Mutating a nanobody against the ribonuclease VapC

Target, the ribonuclease VapC from Phyllobacteriaceae (possibly a single domain of it): MSVVVDCSVTLSWYLDDETEPLSILIEDHVAEHGAVIPFHWHAEMANGLLMAVRRGRIAYGFIRRAFAQFEELTIVIDDESRHAAKDAAISLGQEHRLSVYDALYLETAMRRGLPLATFDKALQRAAQVAGVPIFQSANP

Starting binder, a nanobody: DVQLQASGGGSVQAGGSLRLSCVASQNISSMYSVGWYRQVPGSQRERVALIHRGLTIYAGSVEGRFTISRDNAKNSIYLQMNNLKPEDSAVYYCRAAGLDDYWGQGTQVTVSS

Folding the sequences together gives this model.
């Protein structure tokens, strides 16, 4: 079963001070079953890595290498999230007090009937209220 | 249980070189992150050089002077340290981390001016 992943998860794969056992287990799941991302994920990921460079956590050349590794995974861009950005994601953002950027992950998971993987507590809480399963691998 | 044995430390004058080795008792080729940290008494342990998800990461203070490498056949991780400075003096610890987290016992590096 595929999973919707947000940048809190995918950044944790590359930023060593954010990597946890659950980060690794989610990546193993994505490697086997694939992942789904909304249209804006690339911009968020690029920004997260760029800020890590500016804070001295990684070198600039690391960004290109990280994205080359993402291309080896089965990650599907959900094109319908472009429409959701000006519609359902706004409503969900208002209802759950999320940014539109975070609400897009929730909306994509809801619309596709997929679990959501996130380390963001506010997004986890919104998913529970909306009936979206949070991906957990502690109990196989 | 994985045991890491660090070696290769010693005393050297500024501008000199040292090569640290870390030998694992078991295969660590699948570890998510392997590399070197250092600590001076009274300070927090700091990252020096890692191979993380197959990508190298260096602390800014050592980039261009230190080179991390690994030899999976020997279950070993190396740190080549060139153009050493007194501020590089520390205990150097190797680490192999994945679902479990393993540390070596450390090896002392002392750089005199």
């Amino acid at each position: 079963m595929s999973v919707v992943v947000d940048c809190s998860v995918t950044l944790s794969w590359y930023l060593d001070d954010e990597t946890e056992p659950l980060s690794i287990l989610i990546e193993d799941h994505v490697a086997e079953h694939g992942a789904v991302i909304p249209f804006h994920w690339h911009a968020e990921m690029a920004n997260g890595l760029l800020m890590a460079v500016r804070r001295g956590r990684i070198a600039y050349g690391f960004i290109r290498r990280a994205f080359a590794q993402f291309e080896e995974l089965t990650i599907v861009i959900d094109d319908e999230s472009r429409h959701a950005a000006k519609d359902a994601a706004i409503s969900l953002g208002q209802e759950h007090r999320l940014s539109v950027y975070d609400a897009l992950y929730l909306e994509t998971a809801m619309r596709r009937g997929l679990p959501l993987a996130t380390f963001d507590k506010a997004l986890q809480r919104a998913a529970q209220v909306a009936g979206v399963p949070i991906f957990q691998s502690a109990n196989p | 249980d994985v045991q890491l044995q660090a070696s290769g430390g010693g005393s050297v004058q500024a501008g000199g070189s040292l090569r640290l080795s870390c030998v694992a008792s078991q295969n660590i080729s699948s570890m998510y992150s392997v590399g070197w940290y250092r600590q001076v008494p009274g300070s927090q342990r700091e990252r020096v050089a890692l191979i993380h998800r197959g990508l190298t990461i260096y602390a800014g203070s050592v980039e261009g002077r230190f080179t991390i490498s690994r030899d999976n056949a020997k279950n070993s991780i190396y740190l080549q340290m060139n153009n050493l400075k007194p501020e590089d003096s520390a205990v150097y610890y190797c680490r192999a981390a994945g679902l479990d987290d393993y540390w070596g016992q450390g090896t002392q590096v002392t750089v005199s001016s």

Residues are numbered sequentially along each chain, with no antibody scheme. Every structure and outcome here was computed, and none was measured.

The site was largely helical. It offered aromatic and aliphatic side chains (W13, Y14, P21, I24, L25, F62), the acids D16, E27 and D28, polar T19, R65 and Q69, and a loop from G56 to A59. In the starting model, the binder's CDR1 lay against target W13 and I24, its CDR2 against Y14 and F62, and its CDR3 against P21, I24 and L25. Each step was made on, and compared with, the best design so far, called the reference.

1. The first step was H52P in CDR2. The binder's histidine had hydrogen-bonded to target T19 and the W13 backbone, and rested against Y14, D16 and T19. The mutation was predicted to be strongly deleterious, and the starting design remained the reference. No reliable complex emerged. Proline cannot make those hydrogen bonds and restricts the backbone, either of which could be responsible.

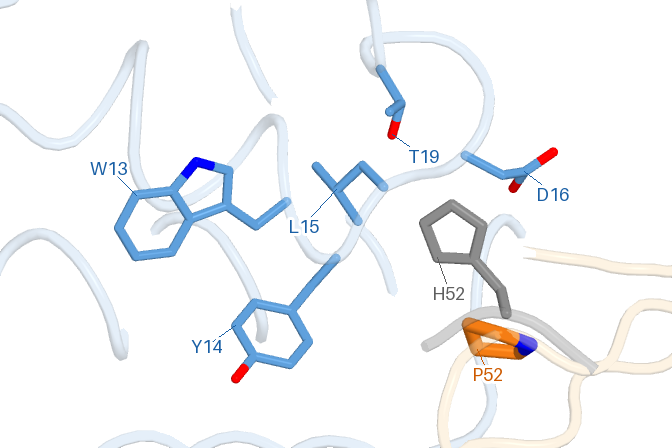
H52P laid onto the earlier pose near target W13, Y14, D16 and T19, with the old side chain in gray, the new one in orange and target residues in blue. The close-ups each come from a single predicted structure, whose polar contacts are dashed; the discussion ignores those that don't recur across predictions.

2. Y32I changed a CDR1 tyrosine that touched target W13, T19, I24 and E27, with hydrogen bonds to E27 and the W13 backbone. This was computed to be favorable and became the reference. Isoleucine touched only I24, and the binder shifted. Its H52 now bonded to target E27, its Y37 to the D17 backbone and its R47 to the Y14 backbone, while R47 and L50 left D16 and R47 released R57. The smaller side chain may have let the whole binder settle better.

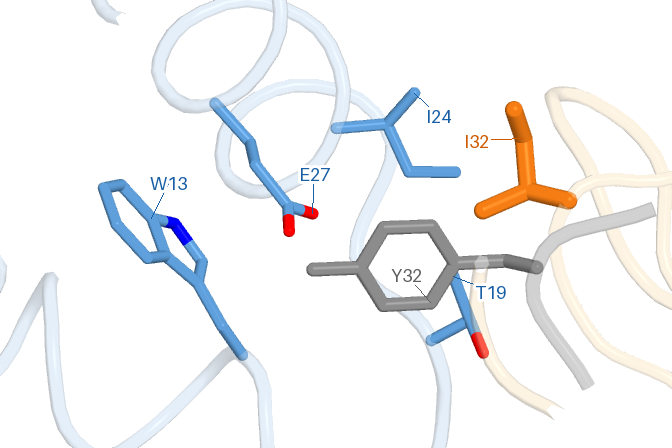
Y32I with target W13, T19, I24 and E27.

3. M31K put a positive charge at a CDR1 position where methionine had made no consistent contact with the target. The step was computed to be highly unfavorable and was discarded. The binder could not be placed with confidence, which the contacts did not explain.

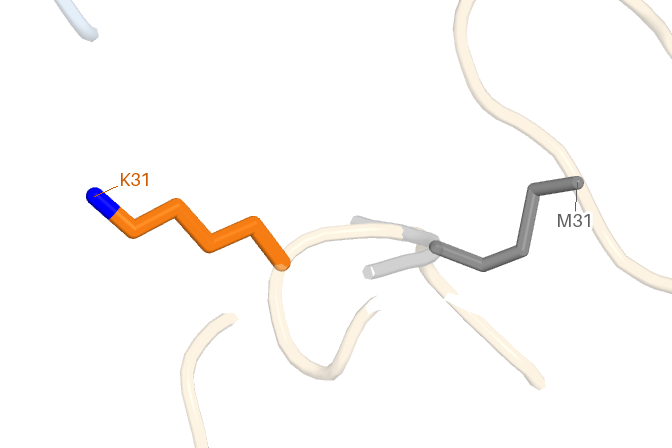
M31K laid onto the earlier pose, with no target residue close enough to draw.

4. I32L exchanged the binder isoleucine lying against target I24 for its isomer. The predicted effect was severely deleterious, so I32 stayed. The model found no dependable pose. Since leucine is equally large and about as hydrophobic, the branching of isoleucine near the backbone probably mattered.

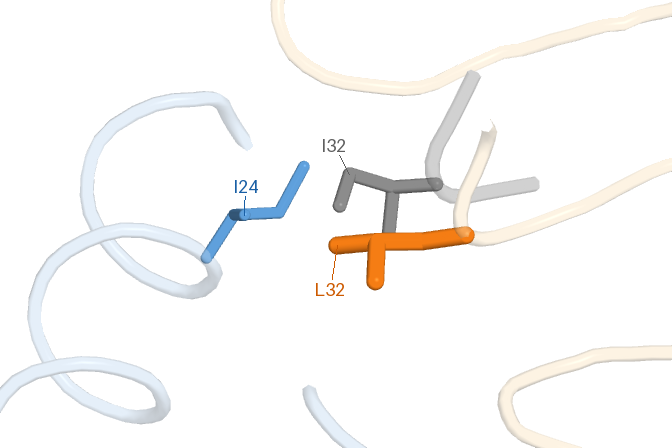
I32L beside target I24.

5. In CDR3, G98Y added an aromatic ring where glycine had only grazed target T19 and I24. The mutation was computed to be very unfavorable and was dropped. The complex became uncertain, perhaps because the loop, as it then sat, could not accommodate a ring.

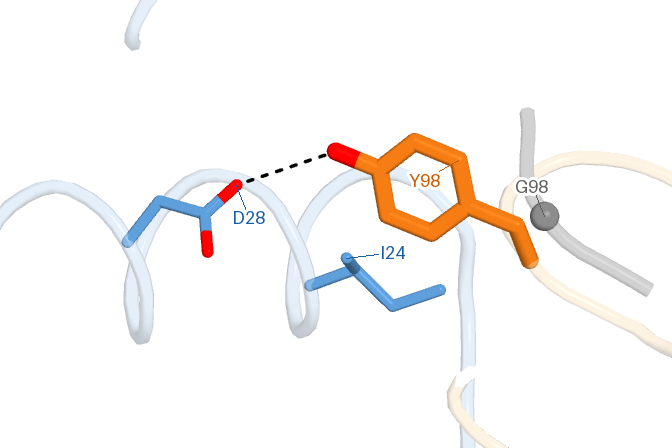
G98Y with target I24 and D28.

6. G98L tried an aliphatic side chain in place of the same glycine, at the edge of target T19 and I24. It too was predicted to be strongly deleterious, leaving the reference unchanged. Again no trustworthy pose appeared, suggesting that in this background the difficulty lay with added bulk or the loss of glycine's flexibility.

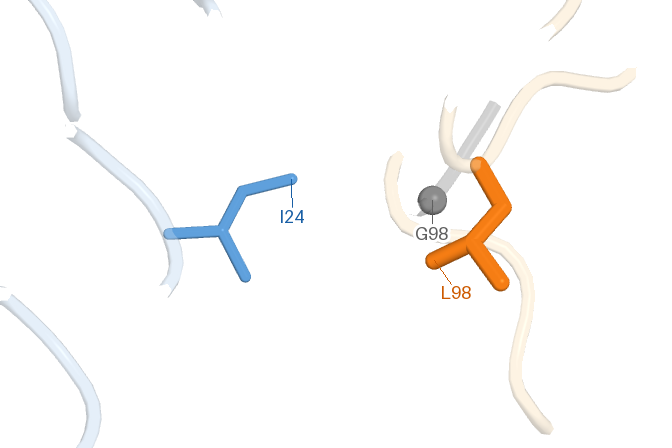
G98L beside target I24.

7. L99F enlarged the CDR3 leucine that rested on target P21. The computed outcome was highly unfavorable, and leucine was retained. The variant had no well-defined binding mode. A rigid, flat ring may fit this nonpolar patch less readily than leucine does.

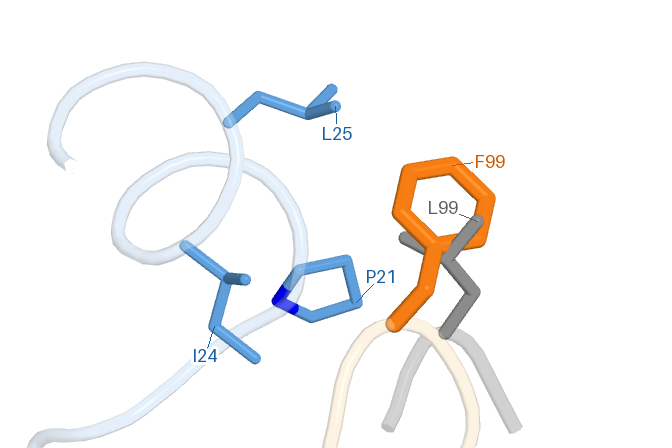
L99F with target P21, I24 and L25.

8. A97G removed the methyl group of a CDR3 alanine that just brushed target T19. This step was predicted to be severely deleterious and was set aside. No credible pose remained. So faint a contact hardly accounts for that, but consecutive glycines may have left the loop too flexible.

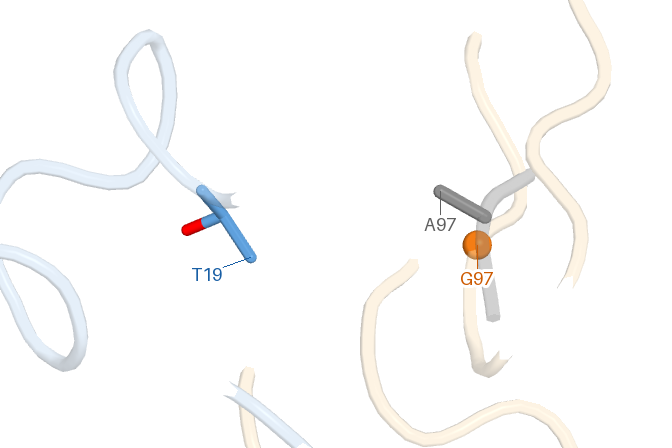
A97G near target T19.

9. H52N altered the binder histidine that now lay against target E27, hydrogen-bonding to it and to the W13 backbone. Asparagine was computed to be very unfavorable, and H52 stayed. The placement of the binder became unreliable. Asparagine can form hydrogen bonds but is shorter, so, taken with step 1, the result suggested a need for the reach and shape of the histidine ring.

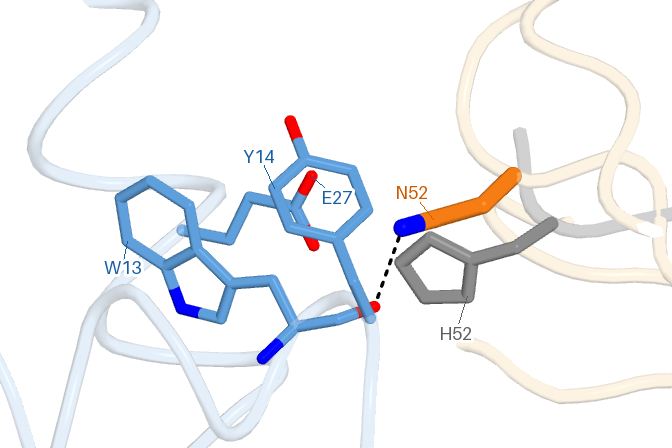
H52N with target W13, Y14 and E27.

10. A97Y placed a large aromatic side chain where the binder's alanine had skimmed target T19. The mutation was predicted to be beneficial and joined Y32I in the reference. Tyrosine made only marginal contact with target D16, while binder Y37 lost its bond to D17 and binder R95 left E18. These contacts did not explain the gain, though the ring may have steadied CDR3.

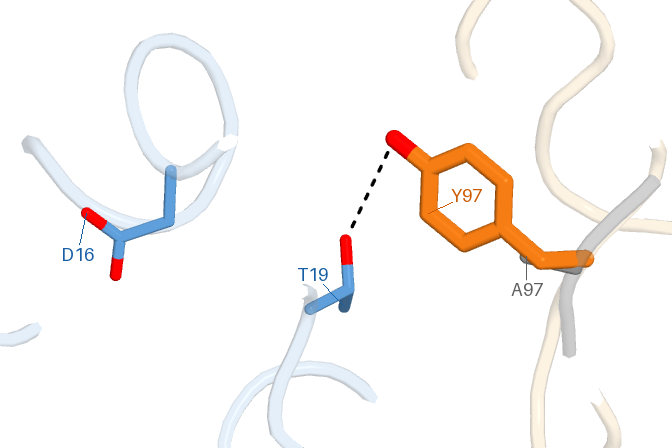
A97Y with target D16 and T19.

11. G98Y was tried on this new reference, whose glycine lightly touched target I24. It was computed to be strongly unfavorable and was not kept. The tyrosine lay on I24 and hydrogen-bonded to target D28, but the pose moved. Binder L50 and H52 settled on D16, R47 swapped the Y14 backbone for that of R57, H52 lost its bond to E27, and R53 no longer packed against E27. Good local contacts apparently did not repay the disturbance elsewhere.

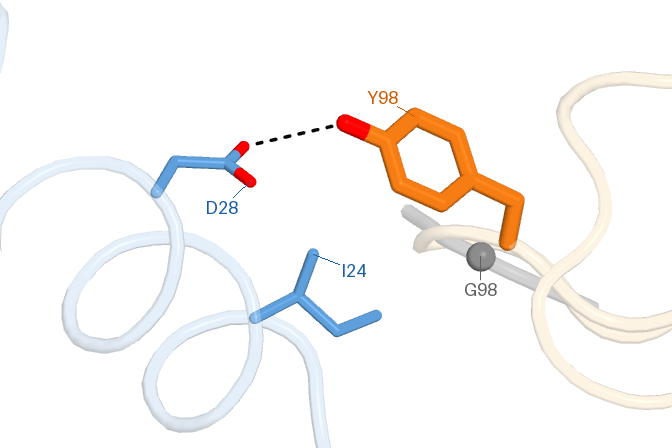
G98Y on the Y97 background, with target I24 and D28.

12. This step combined T56F and L99V. Binder T56, in CDR2, had hydrogen-bonded to target R65 through both backbone and side chain, and L99 had covered P21 and I24. The pair was predicted to be deleterious, and neither was carried forward. F56 merely grazed target F62 and R65, and V99 barely reached P21, although binder Y97 gained contact with I24. Lost hydrogen bonds, thinner packing or both could have been the cause.

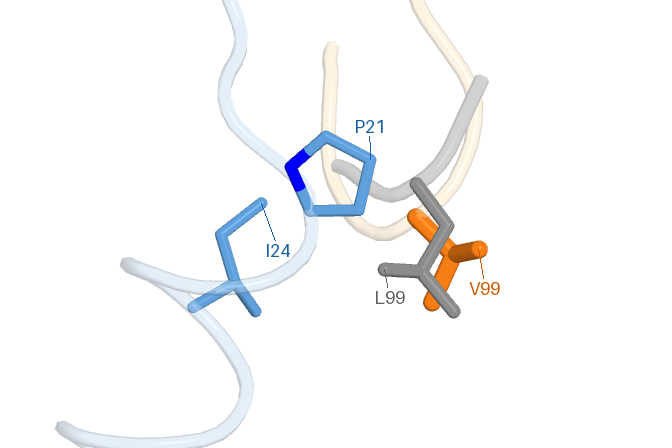
L99V with target P21 and I24.

13. Y58A trimmed a CDR2 residue whose backbone hydrogen-bonded to the backbone of target A59. The computed effect was highly unfavorable, so the tyrosine stayed. Alanine kept that bond, but binder T56 lost its side-chain bond to target R65. The ring may have supported CDR2 from within the nanobody.

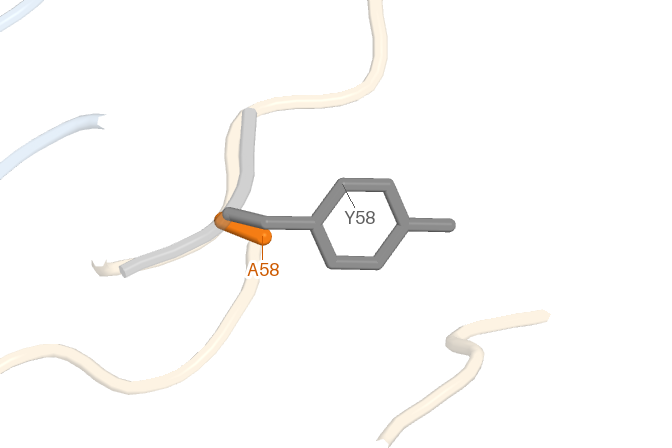
Y58A, with no target residue close enough to draw.

14. M31K and G98Y were then made together. Binder M31 still lacked a consistent target contact, and G98 only brushed I24. The combination was computed to be favorable, and both mutations entered the reference. K31 formed a salt bridge with target D28, while Y98 hydrogen-bonded to that same acid and lay against it and I24. Binder Y97 gained contact with I24 as I32 lost it, and the R53 backbone bonded to target Q69. Only K31 distinguished this design from that of step 11, so the lysine probably held the binder in a pose that suited Y98. Lysine alone had been tried only before Y97 was present, so its separate effect here was unknown.

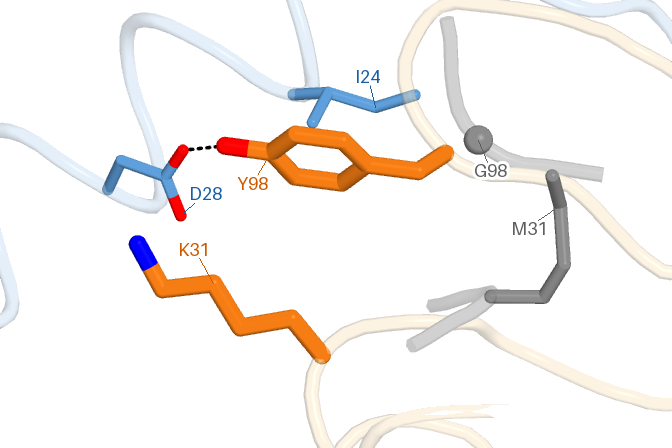
M31K and G98Y with target I24 and D28.

15. D101S removed a negative charge from CDR3, at a residue in slight contact with target T19. The change was predicted to be essentially neutral, and the reference kept D101. Serine made no lasting contact, consistent with a peripheral position.

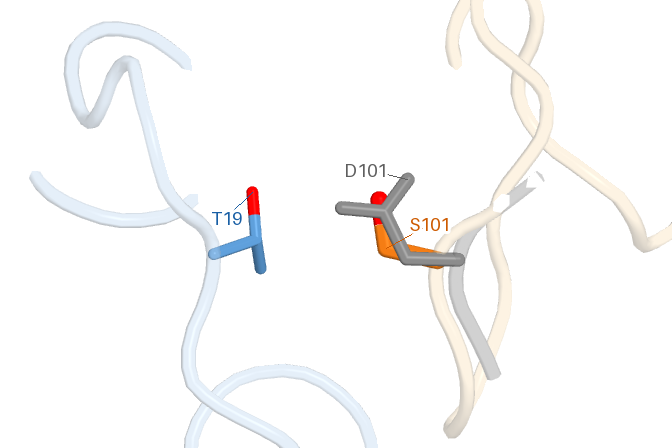
D101S near target T19.

16. K31Y replaced the binder lysine that paired with target D28. The step was computed to be severely unfavorable, and K31 was retained. Tyrosine found no stable partner, and the pose shifted much as in step 11. Binder I32 regained I24 and L50 and H52 moved onto D16, while H52 lost E27 and R47 lost the Y14 backbone. This supported the idea that the salt bridge anchored the pose when Y98 was present.

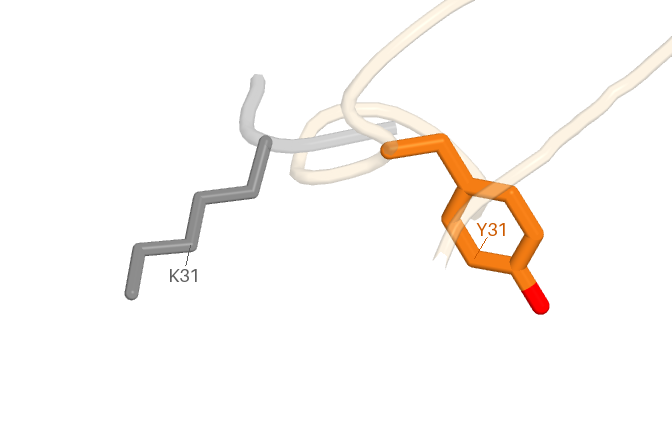
K31Y with the earlier binder laid onto the new pose and no target residue close enough to draw.

17. Y98H shrank the binder ring that lay against target I24 and D28 and hydrogen-bonded to D28. Histidine was predicted to be deleterious, so Y98 remained. It preserved the hydrogen bond and the I24 contact but no longer packed against D28. The larger tyrosine probably covered this surface more fully.

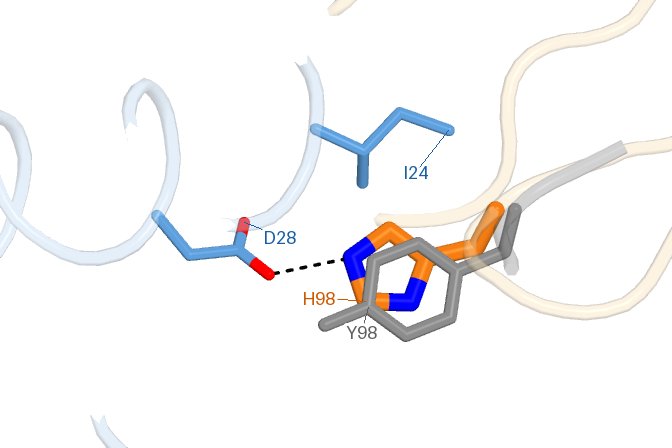
Y98H with target I24 and D28.

18. Y97Q put a flexible polar side chain in place of the binder tyrosine resting on target I24. It was computed to be strongly unfavorable and was rejected. Glutamine only skimmed T19 and I24. Binder L99 also lost target P21, and the backbone bonds from binder T56 to R65 and binder G60 to G56 disappeared. As tyrosine had also outperformed alanine, a bulky ring here seemed to brace the wider interface.

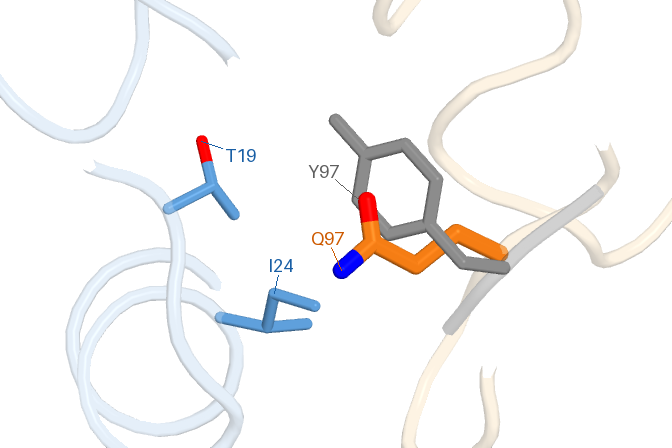
Y97Q with target T19 and I24.

The best design was that of step 14, carrying M31K, Y32I, A97Y and G98Y. It was predicted to be far better than the start, with a confidently modelled interface.

Final sequence: DVQLQASGGGSVQAGGSLRLSCVASQNISSKISVGWYRQVPGSQRERVALIHRGLTIYAGSVEGRFTISRDNAKNSIYLQMNNLKPEDSAVYYCRAYYLDDYWGQGTQVTVSS

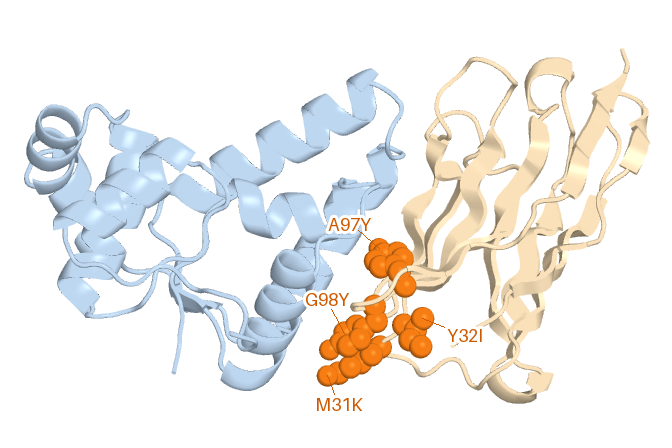
The final complex, with the target in pale blue, the binder in pale orange and side chains that differ from the start as orange spheres.

Against this target, the predictions favored a binder that engaged the acids E27 and D28 and covered the nonpolar patch beside them. Binder K31 and Y98 converged on D28, H52 linked E27 to the W13 backbone, and R53, which was never varied, formed salt bridges with both acids. Aromatic Y97 and Y98 and aliphatic L99 covered target I24, with L99 extending to P21 and L25. Isoleucine was preferred at binder position 32, although it ended with no direct contact. On the other side, the unvaried binder L55 and I57 lay against target Y14 and F62, and the backbones of T56, Y58 and G60 bonded to target R65, A59 and G56. Binder position 101 tolerated serine.

The predictions disfavored replacing H52, trimming Y58, putting leucine at 32 or phenylalanine at 99, and reducing the rings at 97 and 98. They also disfavored bulk at 98 without lysine at 31: the two mutations were favorable together, on a binder that already carried Y97.